# Fitting a nanobody to a PC4-like domain

The chemical problem at this site was how to cover a greasy patch surrounded by charge. The target, a Bacillota protein containing a transcriptional coactivator p15 (PC4) C-terminal domain, offered hydrophobic side chains on its strands, with arginines, an acidic loop and a partly acidic helix nearby. All the structures and effects we will see came from computation, and none from experiment.

The target sequence was: MIGGGKMSDWKNIKIDGIARIEKCVGEFQIWELRKTPYGKFKVKIFERIDGSFAGFTNIRLKSIEDGSPESGVGFGISISEALEDTLNNFMEMLNQRKELSEDDFEWSHPDDF

The starting nanobody was: QVQLVESGGGLVQAGGSLRLSCAASGRTSGIKSMGWFRQAQGKEREFVATILWASNRKYYTNSVKGRFTISRDDATNTVYLQMNSLKPEDTAIYYCAARTNYRFYDPLDADSYDYWGQGTQVTVSS

Backbone model:
Amino acid sequence: MIGGGKMSDWKNIKIDGIARIEKCVGEFQIWELRKTPYGKFKVKIFERIDGSFAGFTNIRLKSIEDGSPESGVGFGISISEALEDTLNNFMEMLNQRKELSEDDFEWSHPDDF
Amino acid sequence: QVQLVESGGGLVQAGGSLRLSCAASGRTSGIKSMGWFRQAQGKEREFVATILWASNRKYYTNSVKGRFTISRDDATNTVYLQMNSLKPEDTAIYYCAARTNYRFYDPLDADSYDYWGQGTQVTVSS
């Protein structure tokens, strides 16, 4: 949509101490039955200030190098593009691993999703 | 801790090419992504390109797609930015950045990056 006579009001909010605001515009349940341990996980899609979209998974893969948990992440100019990119990114992370077990995964905390 | 050293900047005519290098050293095992940001005079630092370590996926800001290519050399912990068809608006200080922080999920956002090089100047004359 062309930004008519004004920008979105939430994109203009400025409060000292708040670094940024993002709007959750989608949450998807994903069934993945081969490589992840629980059959399903979620992706949230956020609209960014510039009008683009970012997605991330609530299931994370622990790095083989330092054990830190990493979400799948993706980007796009639409909700669908960001979702697809997020899933492609995450599946590529999984496909790089020769073997996976439940111990390689960690859920985001509910408050960190 | 990670140390980043950029090289390859300089002065080039419009339409020309440059290749930037960024060598990472120190405790590099925790790197989640590495990329390039740039800052033109009087502007905020902006995302240029990044490569995700776990998936090898690459992302570019729209204004450089098709002209810039990010790549990595795993043996030397070095990332490169090949910049072709340079334009005067590409003039900026280019910074290499490395992200070991997994809590910020946006590898395109400078705030997600915890290690930065000193920057290398790229100047494109018209």

We numbered each chain sequentially, without an antibody numbering scheme. Each candidate was built on the best design so far, the template, and compared with it. Edited residues always belonged to the nanobody, and the partners they touched belonged to the target.

## R57N

We began in CDR2, where Arg57 formed salt bridges with Asp85 and Glu92 on the target's helix and lay against Asn88 and Asn89. The binder bearing R57N underperformed the template in the prediction. Asn57 reached only Asn89, probably being too short, and lacking the charge, to engage those acids. We kept arginine.

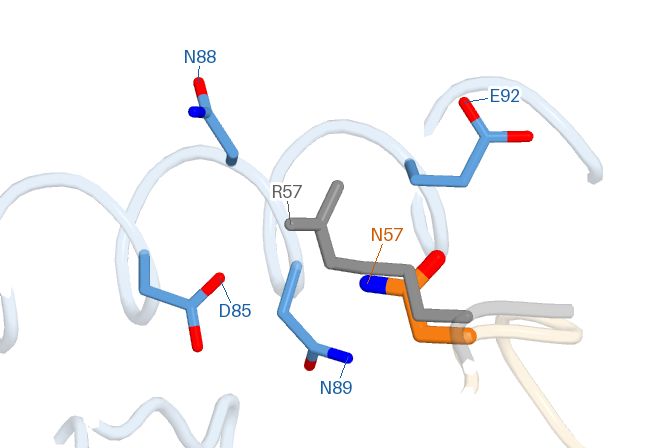
R57N near target Asp85, Asn89 and Glu92, with the old side chain gray, the new one orange and target residues blue. These views use one predicted model apiece and draw its polar contacts as dashes; the text follows the consensus of the predictions, so the two can differ.

## G30K + S55L + Y102L

Gly30 in CDR1 grazed the target's Asp66, Ser55 in CDR2 hydrogen-bonded to Asn89, and Tyr102 in CDR3 rested on Ser68 and Pro69. Swapped into the template, these edits left predicted binding about the same. Lys30 still only brushed Asp66, Leu55 lay against Asn89, Glu92 and Met93, and Leu102 moved to Glu70. Gains and losses may have cancelled, and the template stood.

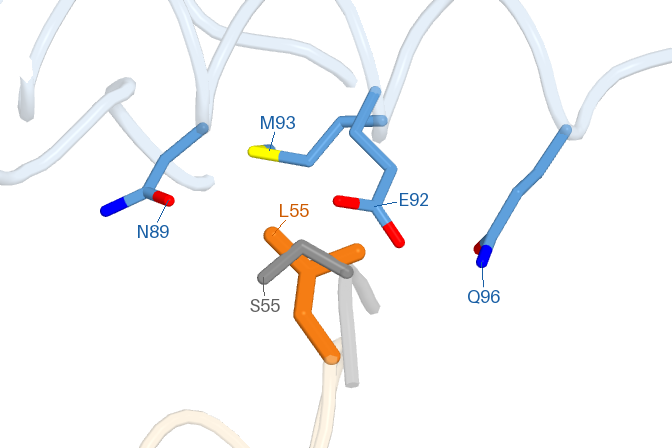
S55L beside target Asn89, Glu92 and Met93.

## S55Y

With S55Y alone in place of the serine that bonded to Asn89, the target was predicted to be engaged worse. Tyr55 touched Met93, but the hydrogen bond vanished and the pose shifted. The ring was perhaps too bulky to fit against the helix, and we left it behind.

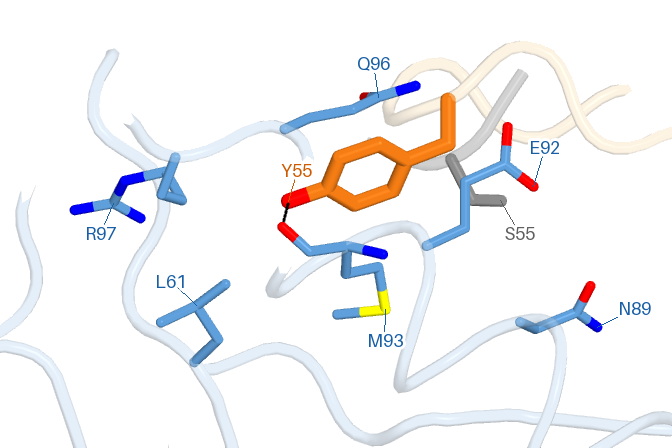
S55Y beside target Asn89, Glu92, Met93 and Gln96.

## S29F + Y105P

Ser29 in CDR1 touched the target's Glu65, while Tyr105 in CDR3 leaned on Phe56. Here the consequence was an improvement in modelled binding. Phe29 and Pro105 kept those partners, and the nanobody's Gly30 gained a backbone hydrogen bond to Glu65, although its Lys32 lost a salt bridge to Asp66. Proline may have stiffened CDR3, but neither edit was tested alone. This candidate became the template.

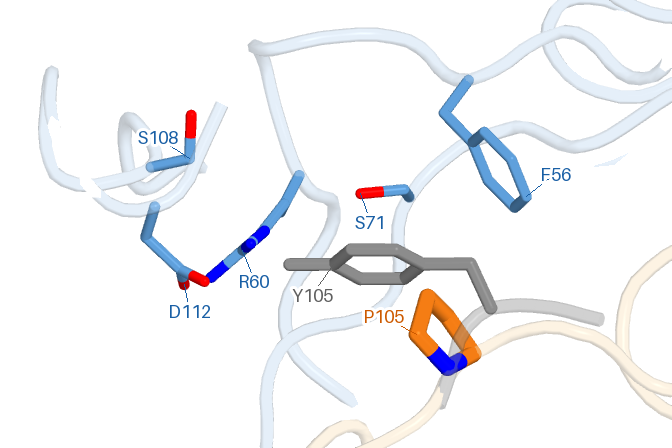
Y105P near target Phe56 and Arg60.

## K32R

Lys32 in CDR1 hydrogen-bonded to the target's Ser68 and lay along Glu70. Checked in silico, K32R looked like a downgrade. Yet Arg32 held Ser68, bonded to the Pro69 backbone and formed a salt bridge with Glu70. The nanobody's Gly30 did lose its bond to Glu65, but the contacts did not clearly explain the result. Lysine stayed.

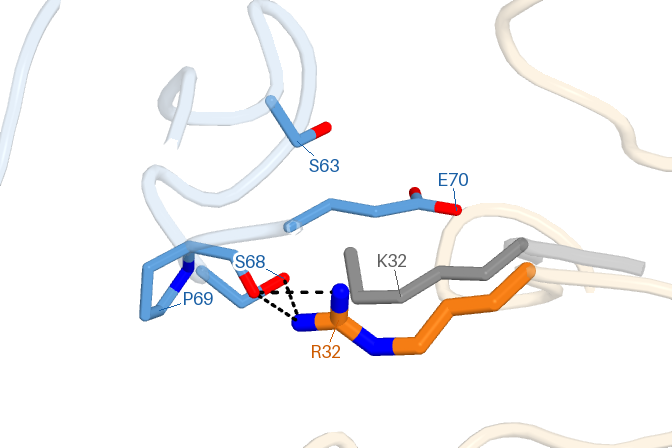
K32R among target Ser68, Pro69 and Glu70.

## S55T

Ser55 now bonded to the target's Asn89 and touched Glu92. The binder bearing S55T was predicted to outperform the template. Thr55 gave up that bond and settled against Glu92 and Met93, while the nanobody's Leu52 reached Val73 and its Leu108 reached Arg48. An extra methyl group plausibly added packing without much bulk. We carried threonine forward.

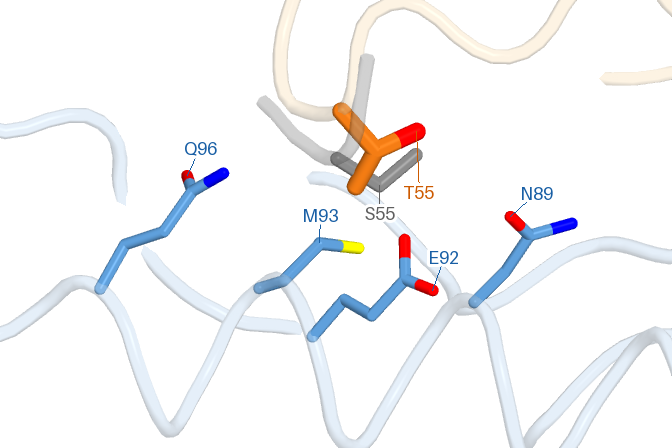
S55T beside target Asn89, Glu92 and Met93.

## K32R

In this template, Lys32 bonded to the side chain and backbone of the target's Ser68 and touched Glu70. Swapped in here, K32R again impaired computed binding. Arg32 retained only a bond to Ser68, and the nanobody's Leu52 came off Val73. Both attempts suggested that this spot suited lysine's compact amine better than a broad guanidinium group, so lysine remained.

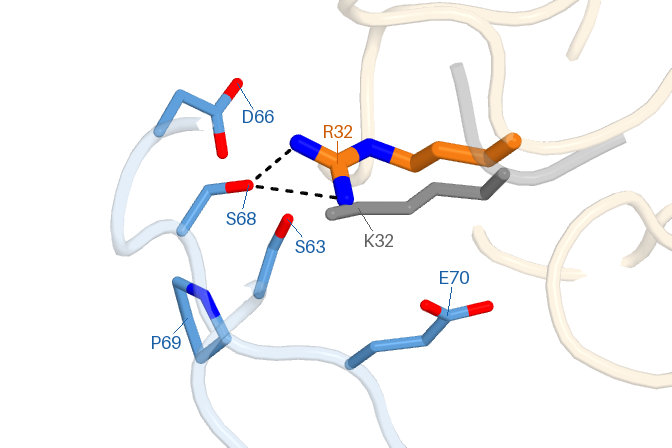
K32R near target Asp66, Ser68 and Glu70.

## L108F

Leu108 in CDR3 sat against the target's Arg48 and Phe75. With L108F in place, the target was engaged less well in the model. Phe108 spread over the target's Ala54, Val73, Gly74 and Phe75, and its backbone bonded to Arg48. However, the nanobody's Phe29 left Glu65 and its Leu52 left Val73. The ring may have won its contacts by disturbing others, and we retained leucine.

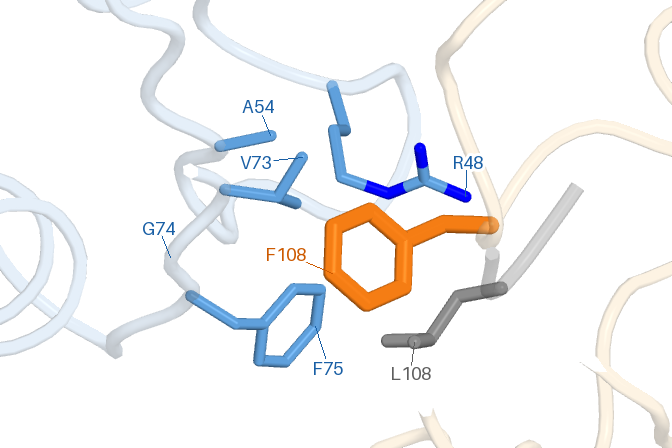
L108F among target Arg48, Ala54, Val73 and Phe75.

## L52I + R57K + D109T

Leu52 in CDR2 covered the target's Val73, Arg57 paired with Asp85 and Glu92, and Asp109 in CDR3 paired with Arg20. When all three changed, predicted binding worsened. Ile52 found no steady partner, Lys57 held only Asp85, and Thr109 replaced a salt bridge with a hydrogen bond to Arg20. Any of these losses could have contributed, and none of the edits was kept.

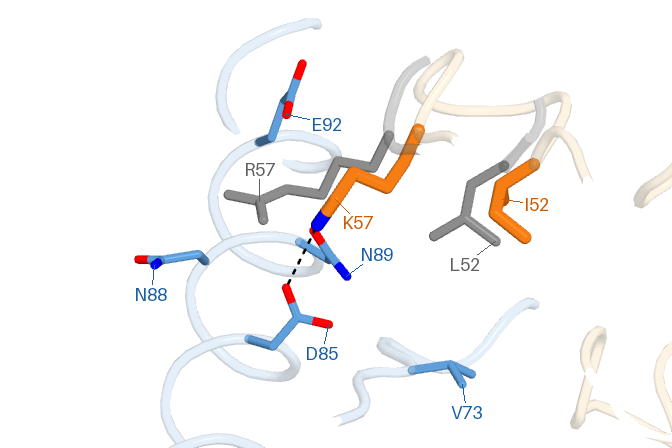
R57K and L52I near target Val73, Asp85 and Glu92.

## G30S + Y102H + D111L

Gly30 skimmed the target's acidic loop, Tyr102 rested on Arg60 and Pro69, and Asp111 in CDR3 hardly reached Ala19 and Arg20. Checked computationally, this combination looked like an upgrade. Ser30 hydrogen-bonded to Ser63 and, through its backbone, to Asp66. His102 kept tyrosine's partners, and Leu111 lay against Arg20. Better anchoring of CDR1 and added packing were both plausible causes, so all three edits shared the credit and entered the template.

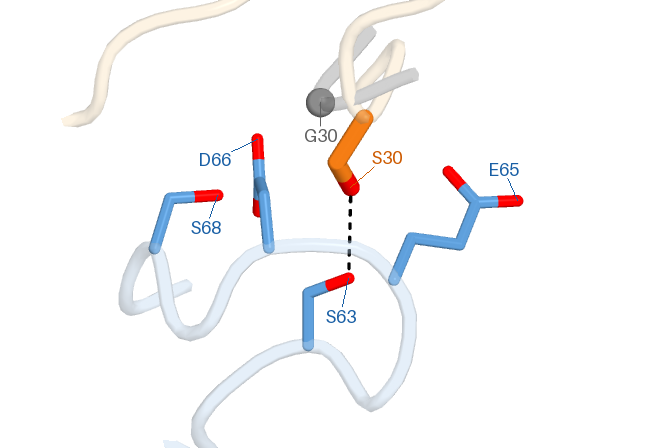
G30S beside target Ser63, Glu65 and Asp66.

## P107W

Pro107 in CDR3 sat on the target's Val73 and Phe75. The binder bearing P107W fell far below the template in the prediction. Trp107 touched the same residues, but the nanobody's Ser30 lost its hydrogen bonds and its Lys32 left Glu70. A large indole in place of a small, rigid ring probably disturbed how the loops were seated. Proline stayed.

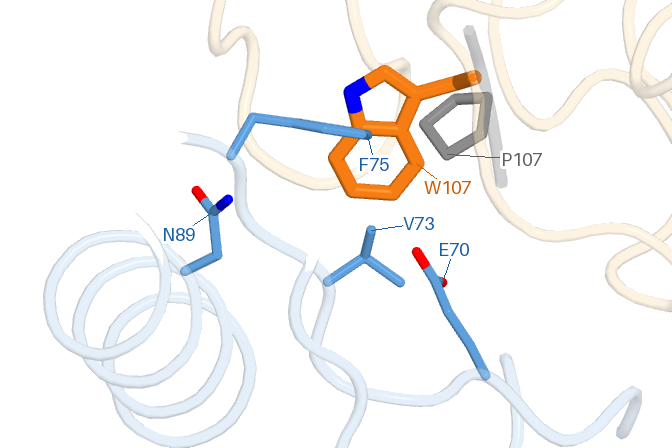
P107W against target Val73 and Phe75.

## Y59D + T100I

Tyr59 in CDR2 lay on the target's Phe75 and Asp85 and hydrogen-bonded to Asp85 and Asn89; Thr100 in CDR3 had no steady partner. Swapped into the template, this pair weakened predicted binding. Asp59 scarcely reached Phe75, and Ile100 still made no lasting contact. Losing tyrosine's ring and hydroxyl was the likelier cause, though an indirect effect of Ile100 remained possible. We dropped both edits.

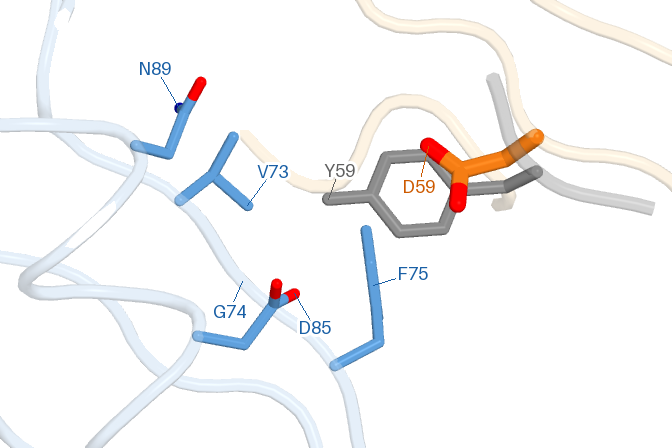
Y59D near target Phe75, Asp85 and Asn89.

## L52K

Leu52 was still resting on the target's Val73. With L52K in place, the target was predicted to be engaged far worse. Lys52 formed a salt bridge with Glu70, but the pose shifted, and the nanobody's Ser30 and Lys32 lost their hydrogen bonds to the target's loop. The new charge pair apparently could not replace the hydrophobic fit, and leucine stayed.

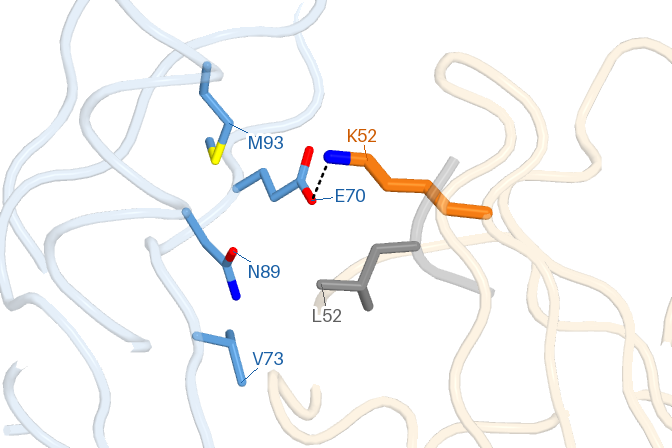
L52K near target Glu70 and Val73.

## Y59Q + D106E

Tyr59 linked the target's Phe75 to its helix, while Asp106 in CDR3 paired with Arg48 and touched Phe56 and Phe75. For these edits, modelled binding worsened sharply. Gln59 kept Phe75 but lost the hydrogen bonds. The longer Glu106 reached Arg20 as well as Arg48, but left Phe75 and approached the like-charged Glu22. Lost bonds and repulsion may both have mattered, and the template was unchanged.

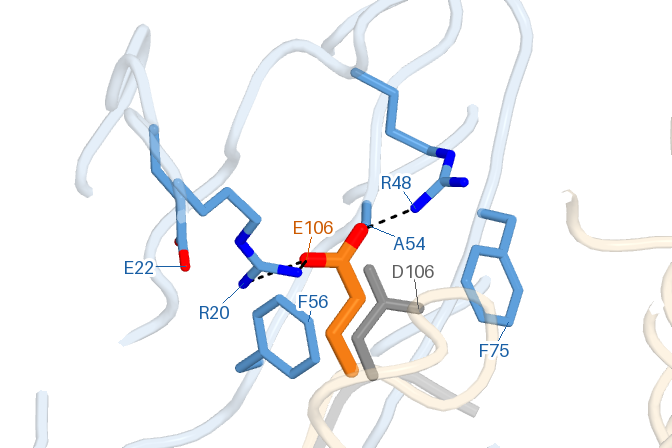
D106E among target Arg20, Glu22, Arg48 and Phe56.

## S30Q

Ser30 bonded to the target's Ser63 and, through its backbone, to Asp66. Checked in silico, S30Q looked like a wash. Gln30 preserved those bonds and added packing against Ser63 and Glu65. The position seemed to accept a longer neutral, polar side chain without profiting from it, so we stayed with serine.

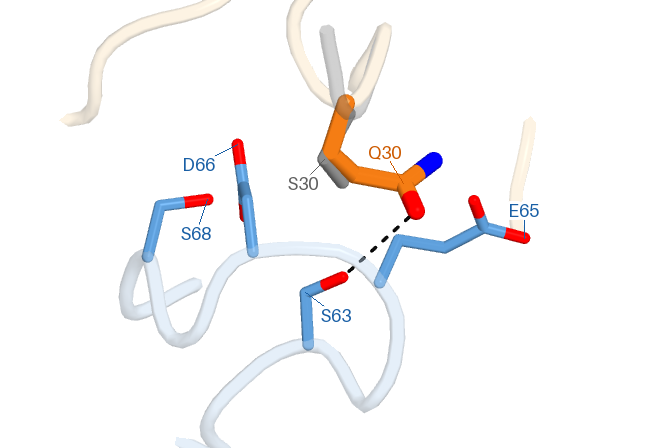
S30Q beside target Ser63, Glu65 and Asp66.

## S30D + L108F + D109P

Ser30 held the target's Ser63 and Asp66, Leu108 touched Arg48 and Phe75, and Asp109 paired with Arg20. The binder bearing these edits was predicted to do far worse than the template. Asp30 lost the hydrogen bonds and put negative charge beside Asp66. Phe108 kept leucine's partners, but Pro109 merely touched Arg20, and the nanobody's residues 105 to 107 lost aromatic contacts. Repulsion and a reshaped CDR3 were both possible causes. We kept none of the edits.

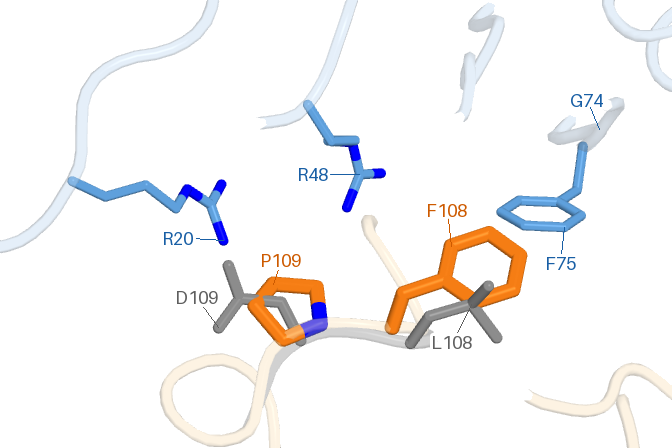
L108F and D109P near target Arg20, Arg48 and Phe75.

## K32G + Y59H

Lys32 engaged the target's Ser68 and Glu70, and Tyr59 spanned Phe75, Asp85 and Asn89. Swapped into the template, these edits severely impaired computed binding. Gly32 hardly touched Glu70, and His59 retained only Phe75. The nanobody's Arg99 picked up a salt bridge with Glu70, but this apparently did not offset the lost hydrogen bonds. The template stood.

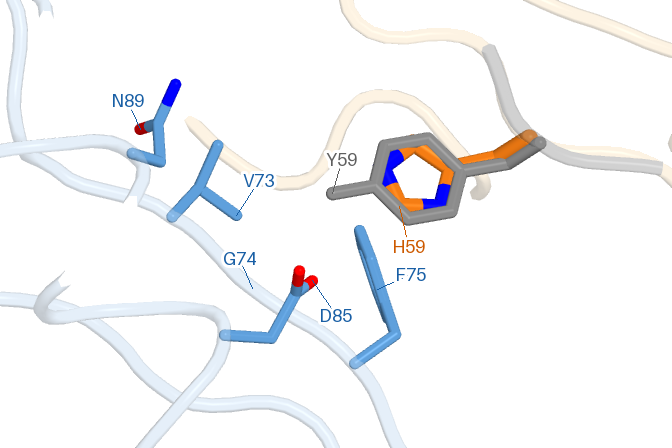
Y59H near target Phe75, Asp85 and Asn89.

## L52V

With L52V shortening the side chain that covered the target's Val73, predicted engagement was far worse. Val52 lost that contact and only grazed Glu70. Since isoleucine and lysine had also missed Val73, leucine's particular reach and branching seemed to matter more than hydrophobicity alone. We kept it.

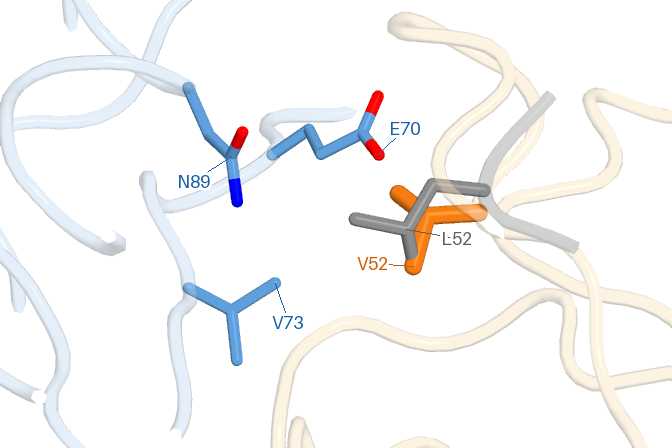
L52V near target Glu70 and Val73.

## S30L + T55V + Y59M

Ser30 bonded to the target's loop, Thr55 lay on Glu92 and Met93, and Tyr59 joined Phe75 to the helix. When all three became nonpolar, modelled binding fell steeply. Leu30 simply touched Asp66, Val55 kept threonine's partners, and Met59 held only Phe75. The missing hydrogen bonds at positions 30 and 59 were the likeliest explanation, although no edit was isolated. We discarded this candidate.

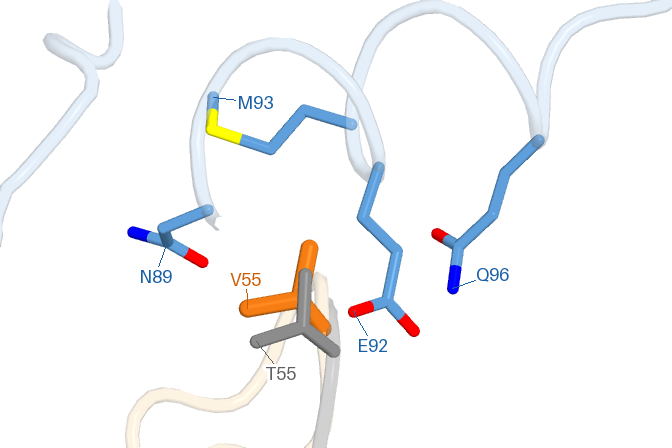
T55V beside target Glu92 and Met93.

## What this target asked of a binder

The best design carried S29F + G30S + S55T + Y102H + Y105P + D111L. It was predicted to bind far better than the starting nanobody, with a confidently modelled interface.

Its sequence was: QVQLVESGGGLVQAGGSLRLSCAASGRTFSIKSMGWFRQAQGKEREFVATILWATNRKYYTNSVKGRFTISRDDATNTVYLQMNSLKPEDTAIYYCAARTNHRFPDPLDALSYDYWGQGTQVTVSS

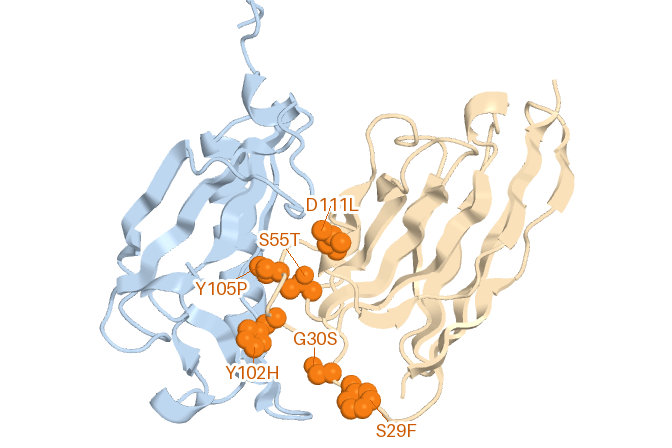
The final complex, with the target pale blue, the nanobody pale orange and side chains that differ from the start as orange spheres.

At the hydrophobic center, the predictions favored Leu52, Pro107 and Leu108 over the target's Val73 and Phe75, with Pro105 on its Phe56. Along the target's helix, they favored a small threonine at position 55, a long, positive arginine at 57, and Tyr59, whose ring met Phe75 while its hydroxyl reached Asp85 and Asn89. Every replacement for that tyrosine lost those bonds, though each came with other edits.

Around the rim, the favored design offered lysine at 32 and a neutral hydrogen-bonding side chain at 30 to the target's acidic loop. Its Asp106 and Asp109 paired with the target's Arg48 and Arg20, while His102 and Leu111 supplied packing; these four positions were only tested in combinations.

The predictions argued against large aromatics at 55, 107 and 108, arginine at 32, and each substitute tried for Leu52. More tentatively, they warned against bringing acids close to the target's Asp66 or Glu22. Above all, they favored side chains that fitted without disturbing the existing packing and hydrogen bonds, since an added salt bridge often came with a worse result.